Muconolactone Delta-isomerase is a bacterial enzyme that helps break down aromatic compounds. The site considered here spans two helical segments, a short stretch of strand and the adjoining loops.

Target sequence: MEFLVRTVNNLPPDTPPERREELRRAERARARELREAGILKRLWRVPGTTGTVGLYEAADATELHDALASLPMFPWMTITVEPLATHPQEREA

The binder is an antibody Fv, with its heavy and light chains each numbered sequentially.

Starting design: VH: QVQLQQSGPRLVRPSQTLSLTCAISGDSTGVFVTYDSWIRQSPSRGLEWLGRTVTRKLPRNDYAVSVKSRITVNPDTSRNQFTLQLNSVTPEDTALYYCARRAFGINGTYFYYWGQGTLVTVSS VL: QSALTQPASVSGSPGQSITISCTGTSSDVGRGNTVSWYQQHPDKAPKVLLYDVDLRPSGVSSRFSGSKSGNTASLTISGLQAEDQADYHCSSFTSNNEYVFGGGTKLTVL

In silico complex, binder last:
Amino acid sequence: MEFLVRTVNNLPPDTPPERREELRRAERARARELREAGILKRLWRVPGTTGTVGLYEAADATELHDALASLPMFPWMTITVEPLATHPQEREA
Amino acid sequence: QVQLQQSGPRLVRPSQTLSLTCAISGDSTGVFVTYDSWIRQSPSRGLEWLGRTVTRKLPRNDYAVSVKSRITVNPDTSRNQFTLQLNSVTPEDTALYYCARRAFGINGTYFYYWGQGTLVTVSS
Amino acid sequence: QSALTQPASVSGSPGQSITISCTGTSSDVGRGNTVSWYQQHPDKAPKVLLYDVDLRPSGVSSRFSGSKSGNTASLTISGLQAEDQADYHCSSFTSNNEYVFGGGTKLTVL
Repeated sequence: MEFLVRTVNNLPPDTPPERREELRRAERARARELREAGILKRLWRVPGTTGTVGLYEAADATELHDALASLPMFPWMTITVEPLATHPQEREA
Repeated sequence: QVQLQQSGPRLVRPSQTLSLTCAISGDSTGVFVTYDSWIRQSPSRGLEWLGRTVTRKLPRNDYAVSVKSRITVNPDTSRNQFTLQLNSVTPEDTALYYCARRAFGINGTYFYYWGQGTLVTVSS
Repeated sequence: QSALTQPASVSGSPGQSITISCTGTSSDVGRGNTVSWYQQHPDKAPKVLLYDVDLRPSGVSSRFSGSKSGNTASLTISGLQAEDQADYHCSSFTSNNEYVFGGGTKLTVL
């Protein structure tokens, strides 16, 4: 089942630079793990923002939640999830 | 404290299938995905990653190109184990075989838990 | 013909520092922070020393440090001790979802 996931990162602006880079490095490593697992399919930057759009594949909402909650930046993320169904035209291709 | 215990035959004839089992014990509660690999070691090739199973609700496998046509790695979550099948073996497949689990979490691309190793000889 | 190139052997005296190199390509060592280092004593399974180039798991001595420049990663062992005599392996994760290893380096403590 696929999900379109929109995130905004609200990491406090006064976060020490070293702590910020540590979190970014950990976030990249976790995202790599989610890609390797086949959960994170594609990720886009929303231009001019800290926001992202991600295409995720998960068996159910619980697996998706576990994946999102595993991200180091999760406590500071505002997340919107849009479940996607198969369009009839994709079945005909 | 995850522990990996290997089992399987130590002698396999050429053209046969090499089969090994890795039994996993220890607490994995709270883990929604695991990455379990087979790695072999020989004097001529050193350590060689063969493949893995990524165990989750939508499972997947990844295999090294060099063995992809001959390898299968199967999870058995009901017995908390995973297996290696390597078909059509030759003497070049003689090696010390390890199972290994990749650490879950913010830790990156390393194998933290290893089985004890099984020396498999392919010979007539 | 390991995918990553390591020296076959290195040696040093107690208290010295030694460095072991691991050279790959832009598709593995040169691709992000995917390099790990393993120590292997005779008749034992490998044990991870470093991951993601320079991070140490809990319980690994700070005498082990790592770095990377371009397609070459390095393991440095400072304050060399007799128990450091072992084989050392580098590994990397590739753009093709494979793990690749170096051929291994035998460290002799004189």

All structures and outcomes described here are computed predictions, with no experimental test behind them. Each mutant is made from, and compared with, the best design so far, called the reference.

## Mutant 1: heavy F32I and R56S

Heavy Phe32 rests against target Ile39, Asp66 and Ala67. Heavy Arg56 hydrogen-bonds to the target backbone at Ala37 and Glu57 and forms a salt bridge with Glu63. The double mutant scores far below the reference and cannot be placed reliably on the target. Both side chains shrink, and either loss could be responsible.

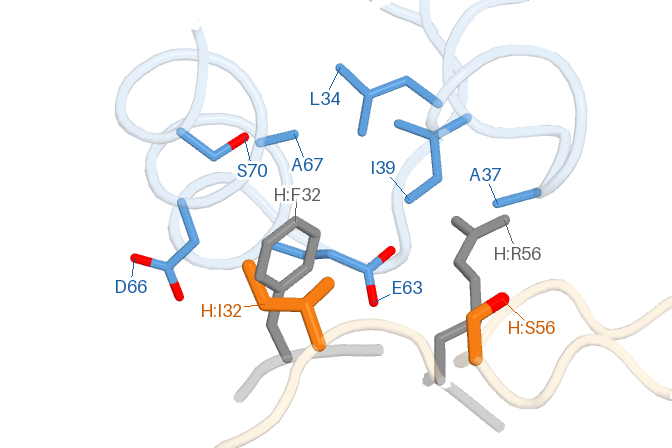
Heavy F32I and R56S, with old side chains gray, new ones orange, and target residues, including Ile39, Glu63 and Asp66, blue. Each close-up shows one of several predicted models, with close polar atoms joined by dashes; some don't hold up in repeat predictions, and the text doesn't count them.

## Mutant 2: heavy R52L

Heavy Arg52, in CDR-H2, forms a salt bridge with target Glu36. With leucine there, the design scores far below the reference, and no dependable binding arrangement emerges. A short, neutral side chain cannot pair with the carboxylate, which suggests that this bridge is an anchor.

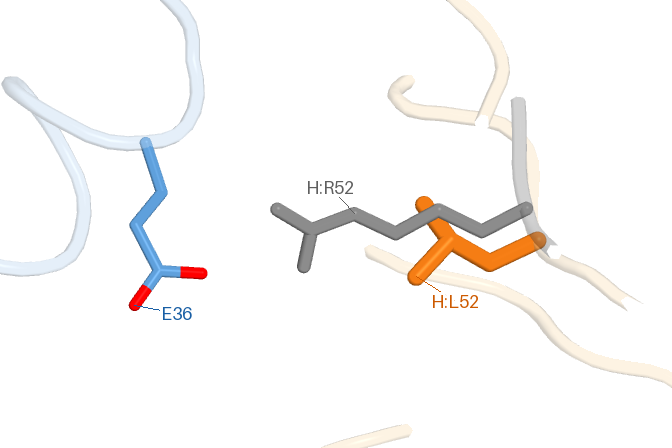
Heavy R52L beside target Glu36.

## Mutant 3: heavy L58F and light Y99R

Heavy Leu58 lies against target Ala58 and Ala59, while light Tyr99 grazes target Glu36. This mutant scores far below the reference, and its position on the target is uncertain. The ring may fit poorly, or the new arginine may repel those already around target Glu36.

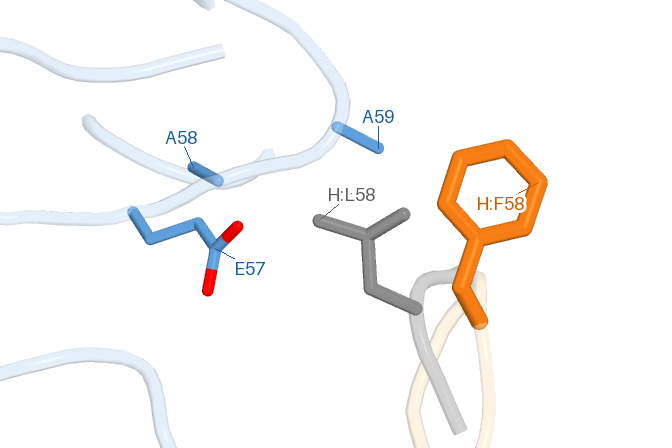
Heavy L58F near target Glu57, Ala58 and Ala59.

## Mutant 4: heavy Y110S

Heavy Tyr110, in CDR-H3, has no persistent contact with the target. The mutant scores above the reference, so Y110S is carried forward.

Serine makes no steady contact either. Elsewhere, heavy Arg52 and Arg60 gain contacts with target Glu36, while some packing on target Ala37 and Arg25 is lost. The benefit may come indirectly through loop shape, but the contacts do not settle this.

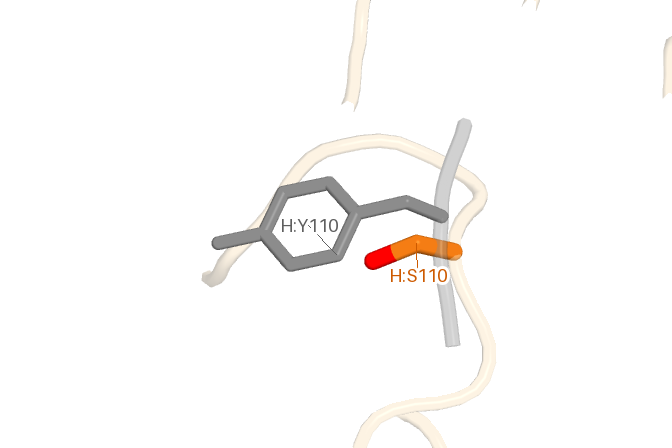
Heavy Y110S, with no target residue near enough to draw.

## Mutant 5: heavy F32L and F104L

In the new reference, heavy Phe32 touches target Ile39, Glu63, Asp66 and Ala67, and heavy Phe104 covers target Arg30, Glu33, Leu34 and Ser70. The leucine pair scores far below the reference.

Heavy Leu32 keeps most of its neighbors, but heavy Leu104 reaches only target Glu33, and several light-chain contacts with target Arg25 and Arg32 disappear. Leucine probably covers too little surface, though the cost of each replacement is unknown.

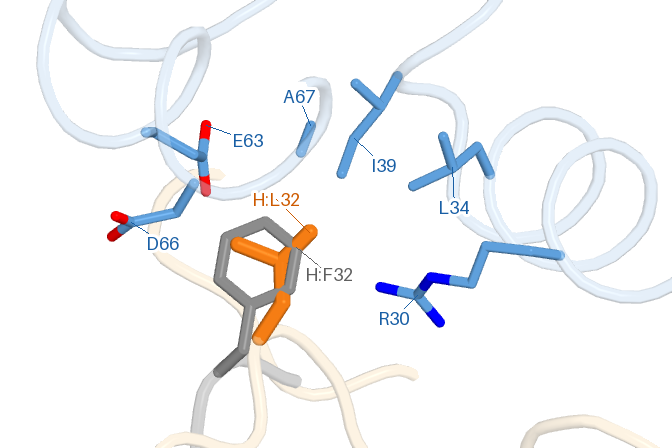
Heavy F32L among target residues including Ile39, Asp66 and Ala67.

## Mutant 6: heavy F32Y

This replacement adds a hydroxyl to the CDR-H1 ring seated between target Ile39 and the helix bearing Ala67. It scores below the reference. Tyrosine retains only the contact with target Asp66, and heavy Val33 loses target Ala37. The partly nonpolar site seems to accommodate the hydroxyl poorly.

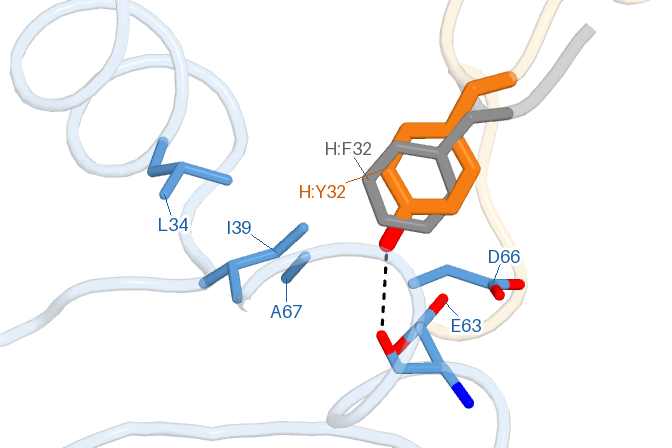
Heavy F32Y with target Leu34, Ile39, Glu63, Asp66 and Ala67.

## Mutant 7: heavy F32L and V33I

Heavy Phe32 spans target Ile39 and the nearby helix, and heavy Val33 touches target Ala37. Together, their replacements score below the reference. Isoleucine preserves the alanine contact, whereas leucine merely brushes target Asp66. Loss of the ring is the likelier cause, although it is not isolated.

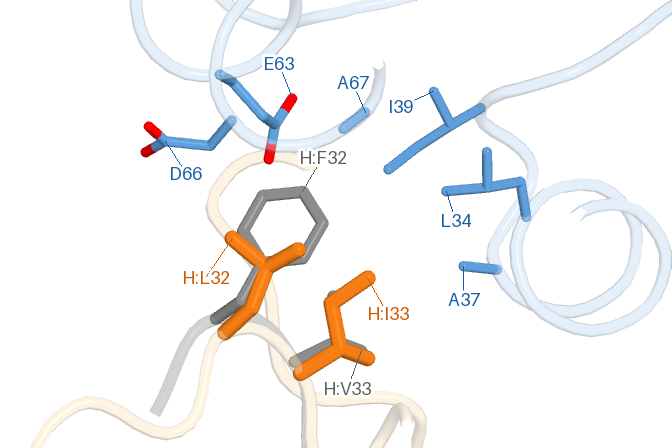
Heavy F32L and V33I near target residues including Ala37, Ile39 and Asp66.

## Mutant 8: heavy Y35R and light D54E

Heavy Tyr35 hydrogen-bonds to the target backbone at Glu33 and lies over Glu36 and Ala37. Light Asp54 pairs with target Arg25. The mutant scores far below the reference and yields no reliable complex. Glutamate preserves the charge, so suspicion falls on the lost tyrosine, but the longer acid could also contribute.

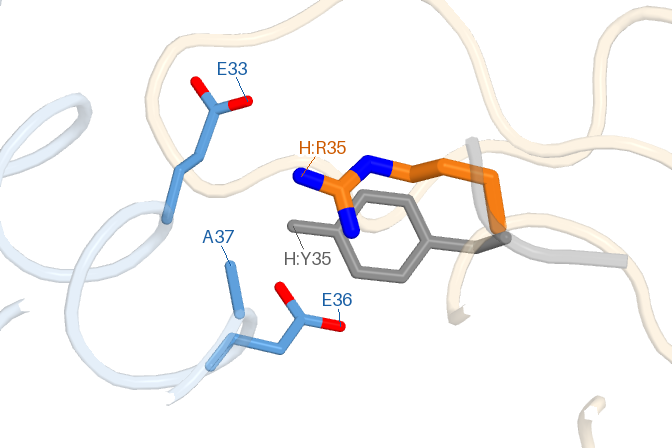
Heavy Y35R, overlaid on the earlier design's pose, with target Glu33, Glu36 and Ala37.

## Mutant 9: heavy G108Y and light Y99N

Heavy Gly108 lightly touches target Glu33, and light Tyr99 now hydrogen-bonds to target Glu36. This pair of replacements scores far below the reference, with no clear placement on the target. A bulky ring in place of glycine may distort CDR-H3, though the asparagine cannot be excluded.

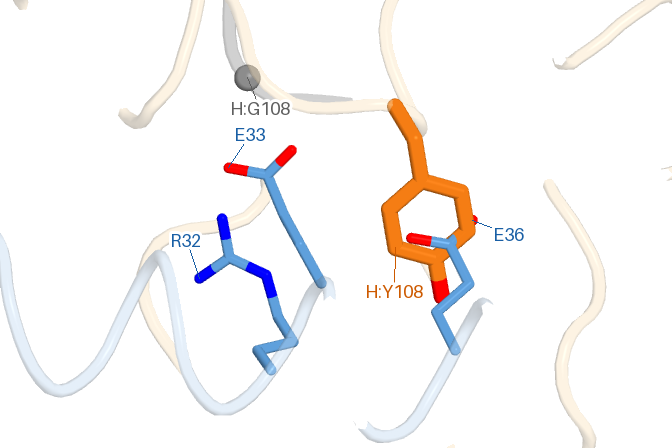
Heavy G108Y, overlaid on the earlier design's pose, with target Arg32, Glu33 and Glu36.

## Mutant 10: heavy R56Y

Heavy Arg56 bonds to the target backbone at Ala37, Gly38 and Glu57, contacts Ile39 and pairs with Glu63. The tyrosine mutant scores below the reference.

The ring still meets target Ile39 and hydrogen-bonds to Glu63 and the Ala59 backbone. However, the salt bridge and original backbone bonds are gone, and heavy Lys57 loses target Glu63. One hydroxyl apparently cannot match arginine's charge and multiple hydrogen-bond donors.

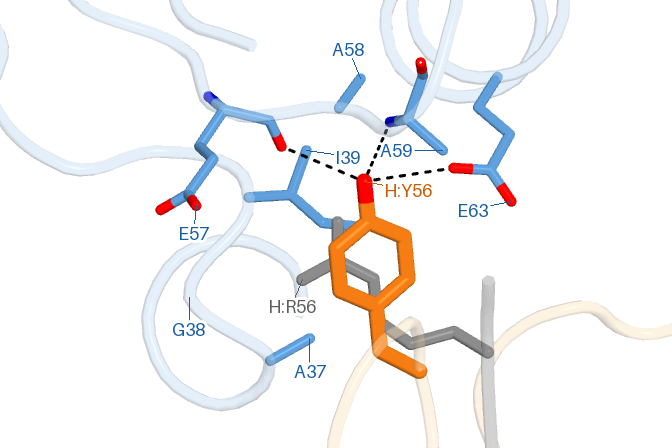
Heavy R56Y amid target residues including Ile39, Ala59 and Glu63.

## Mutant 11: light Y99H

Light Tyr99, in CDR-L3, hydrogen-bonds to target Glu36. With histidine, the design scores about level with the reference, which is retained. Histidine makes no lasting target contact, so the bond appears dispensable. Its loss alone is therefore unlikely to explain mutant 9.

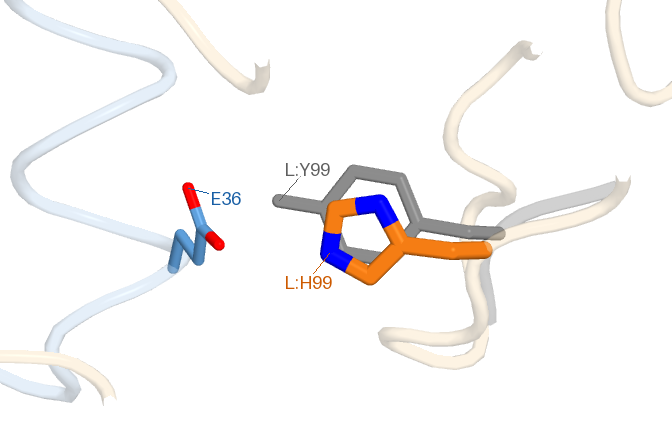
Light Y99H beside target Glu36.

## Mutant 12: heavy T109S and light N33D

Heavy Thr109 skims target Arg32 and Glu36, and light Asn33 only just reaches target Arg25 and Arg32. The mutant scores above the reference, and both replacements are kept.

Light Asp33 forms a salt bridge with target Arg25, while heavy Ser109 stays peripheral. Heavy Val54 and Arg56 regain packing on target Ala37, and heavy Arg60 loses its bond to the target backbone. The added charge pair plausibly explains the gain, but neither replacement is tested alone.

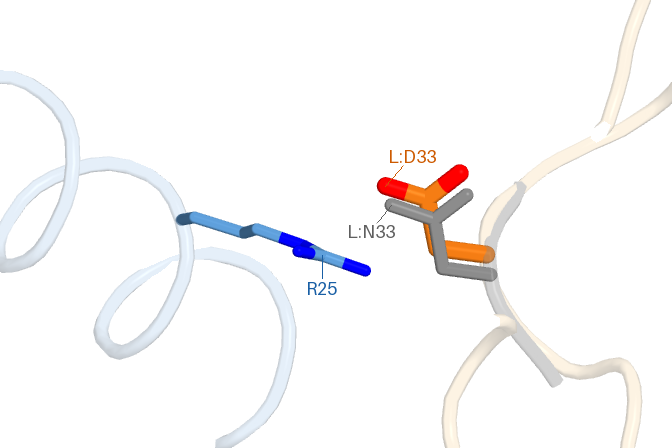
Light N33D beside target Arg25.

## Mutant 13: heavy Y35P and R60W

Heavy Tyr35 engages target Glu33, Glu36 and Ala37, while heavy Arg60 grazes target Glu36 through Gly38. Replacing both gives a design that scores far below the reference.

Tryptophan settles against target Ala37 and Gly38, but proline touches only target Glu36 and lacks the bond to the Glu33 backbone. That loss, or proline's constraint on its own backbone, may be responsible, as may the bulk of tryptophan.

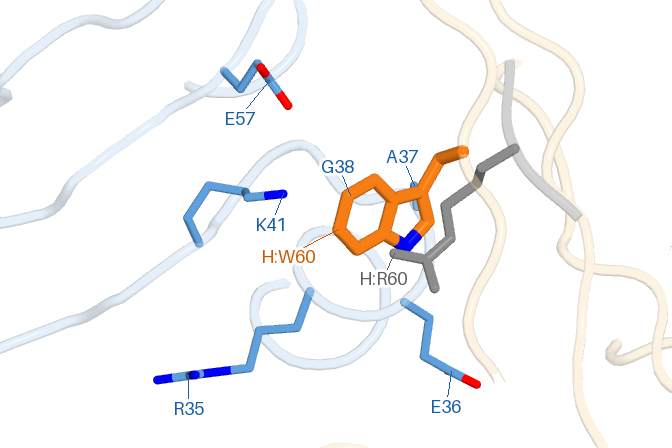
Heavy R60W near target residues including Glu36, Ala37 and Gly38.

## Mutant 14: heavy R56M and light V53Y

Heavy Arg56 links the target backbone and Glu63, whereas light Val53 scarcely meets target Arg25. The result scores far below the reference.

Methionine keeps the packing on target Ala37 and Ile39 but none of the polar bonds, and light Tyr53 lies against target Arg25. As in mutant 10, packing at heavy position 56 seems insufficient, although the light-chain replacement may share the cost.

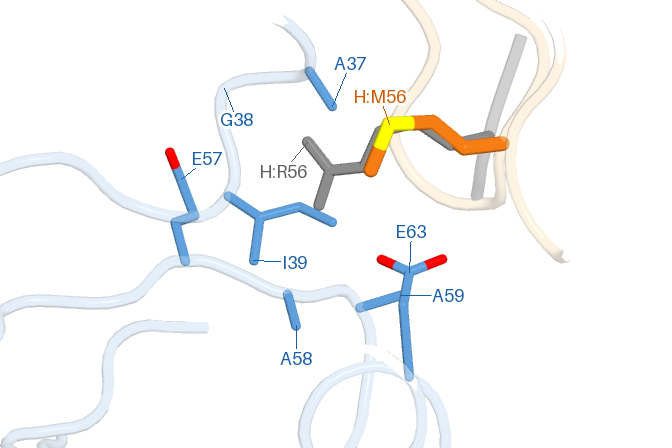
Heavy R56M with target residues including Ala37, Ile39 and Glu63.

## Mutant 15: heavy R56K and R102L

Heavy Arg56 and Arg102 form salt bridges with target Glu63 and Glu36, respectively. This mutant scores far below the reference and has no well-defined bound position. Lysine keeps the charge but not arginine's bonding geometry, and leucine removes a charge altogether. Either could destabilize the modelled complex.

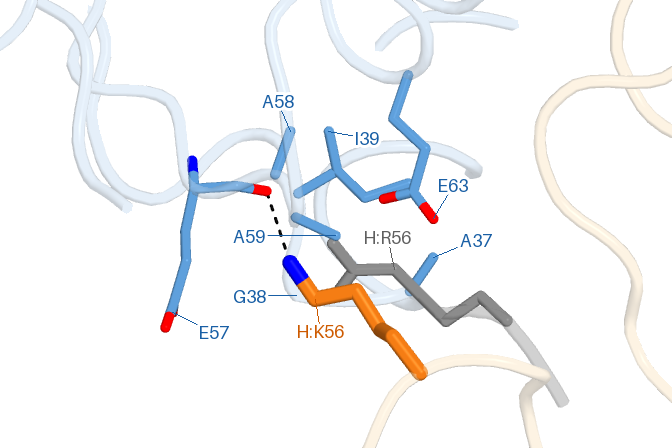
Heavy R56K with target residues including Ala37, Glu57 and Glu63.

## Mutant 16: heavy L58I and light F93Y

Heavy Leu58 contacts target Glu57, Ala58 and Ala59, and light Phe93 rests on target Glu36. The mutant scores above the reference, and both replacements are adopted. Isoleucine keeps the two alanine contacts, and tyrosine stays on target Glu36. Neither gains an interaction that would explain the improvement.

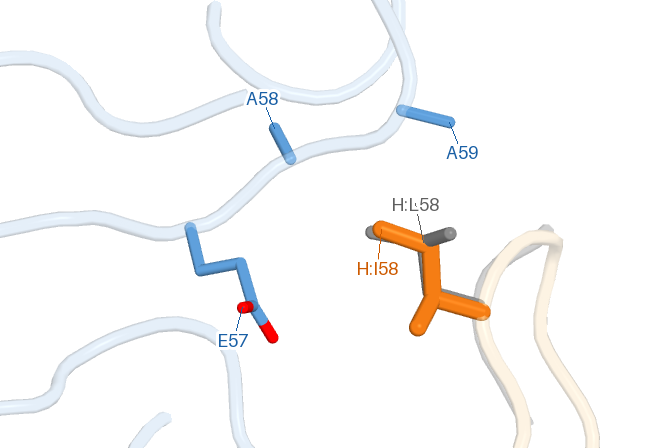
Heavy L58I near target Glu57, Ala58 and Ala59.

## The resulting design

Mutant 16 is the best design overall. It carries heavy L58I, T109S and Y110S with light N33D and F93Y, scores far above the starting design, and has a confidently predicted interface.

Final design: VH: QVQLQQSGPRLVRPSQTLSLTCAISGDSTGVFVTYDSWIRQSPSRGLEWLGRTVTRKIPRNDYAVSVKSRITVNPDTSRNQFTLQLNSVTPEDTALYYCARRAFGINGSSFYYWGQGTLVTVSS VL: QSALTQPASVSGSPGQSITISCTGTSSDVGRGDTVSWYQQHPDKAPKVLLYDVDLRPSGVSSRFSGSKSGNTASLTISGLQAEDQADYHCSSYTSNNEYVFGGGTKLTVL

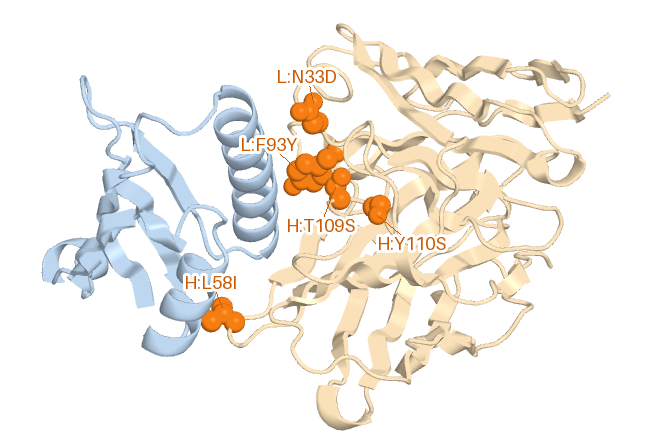
The whole final complex, with the target pale blue, the binder pale orange and side chains that differ from the start as orange spheres.

## What the target asks of a binder

The predictions favor matching charge patch by patch. Heavy Arg52 and Arg102 pair with target Glu36, while heavy Arg56 and Lys57 pair with target Glu63 and Asp60. Single replacements support arginine directly at heavy 52 and 56, and the latter also bonds to the target backbone. The basic patch of target Arg25 and Arg32 is met by aspartates at light 33, 52 and 54.

Aromatic side chains supply much of the packing. The favored designs keep phenylalanine at heavy 32 and 104 and tyrosine at heavy 35, with the clearest evidence at 32. They also have serine at heavy 110 and accept conservative replacements at heavy 58 and 109 and light 93, while light 99 tolerates histidine.

The predictions argue against removing the interface arginines or adding a hydroxyl at heavy 32. Less certainly, because those replacements come in pairs, they also disfavor giving up the heavy-chain contact rings or introducing bulky ones at heavy 58 and 108.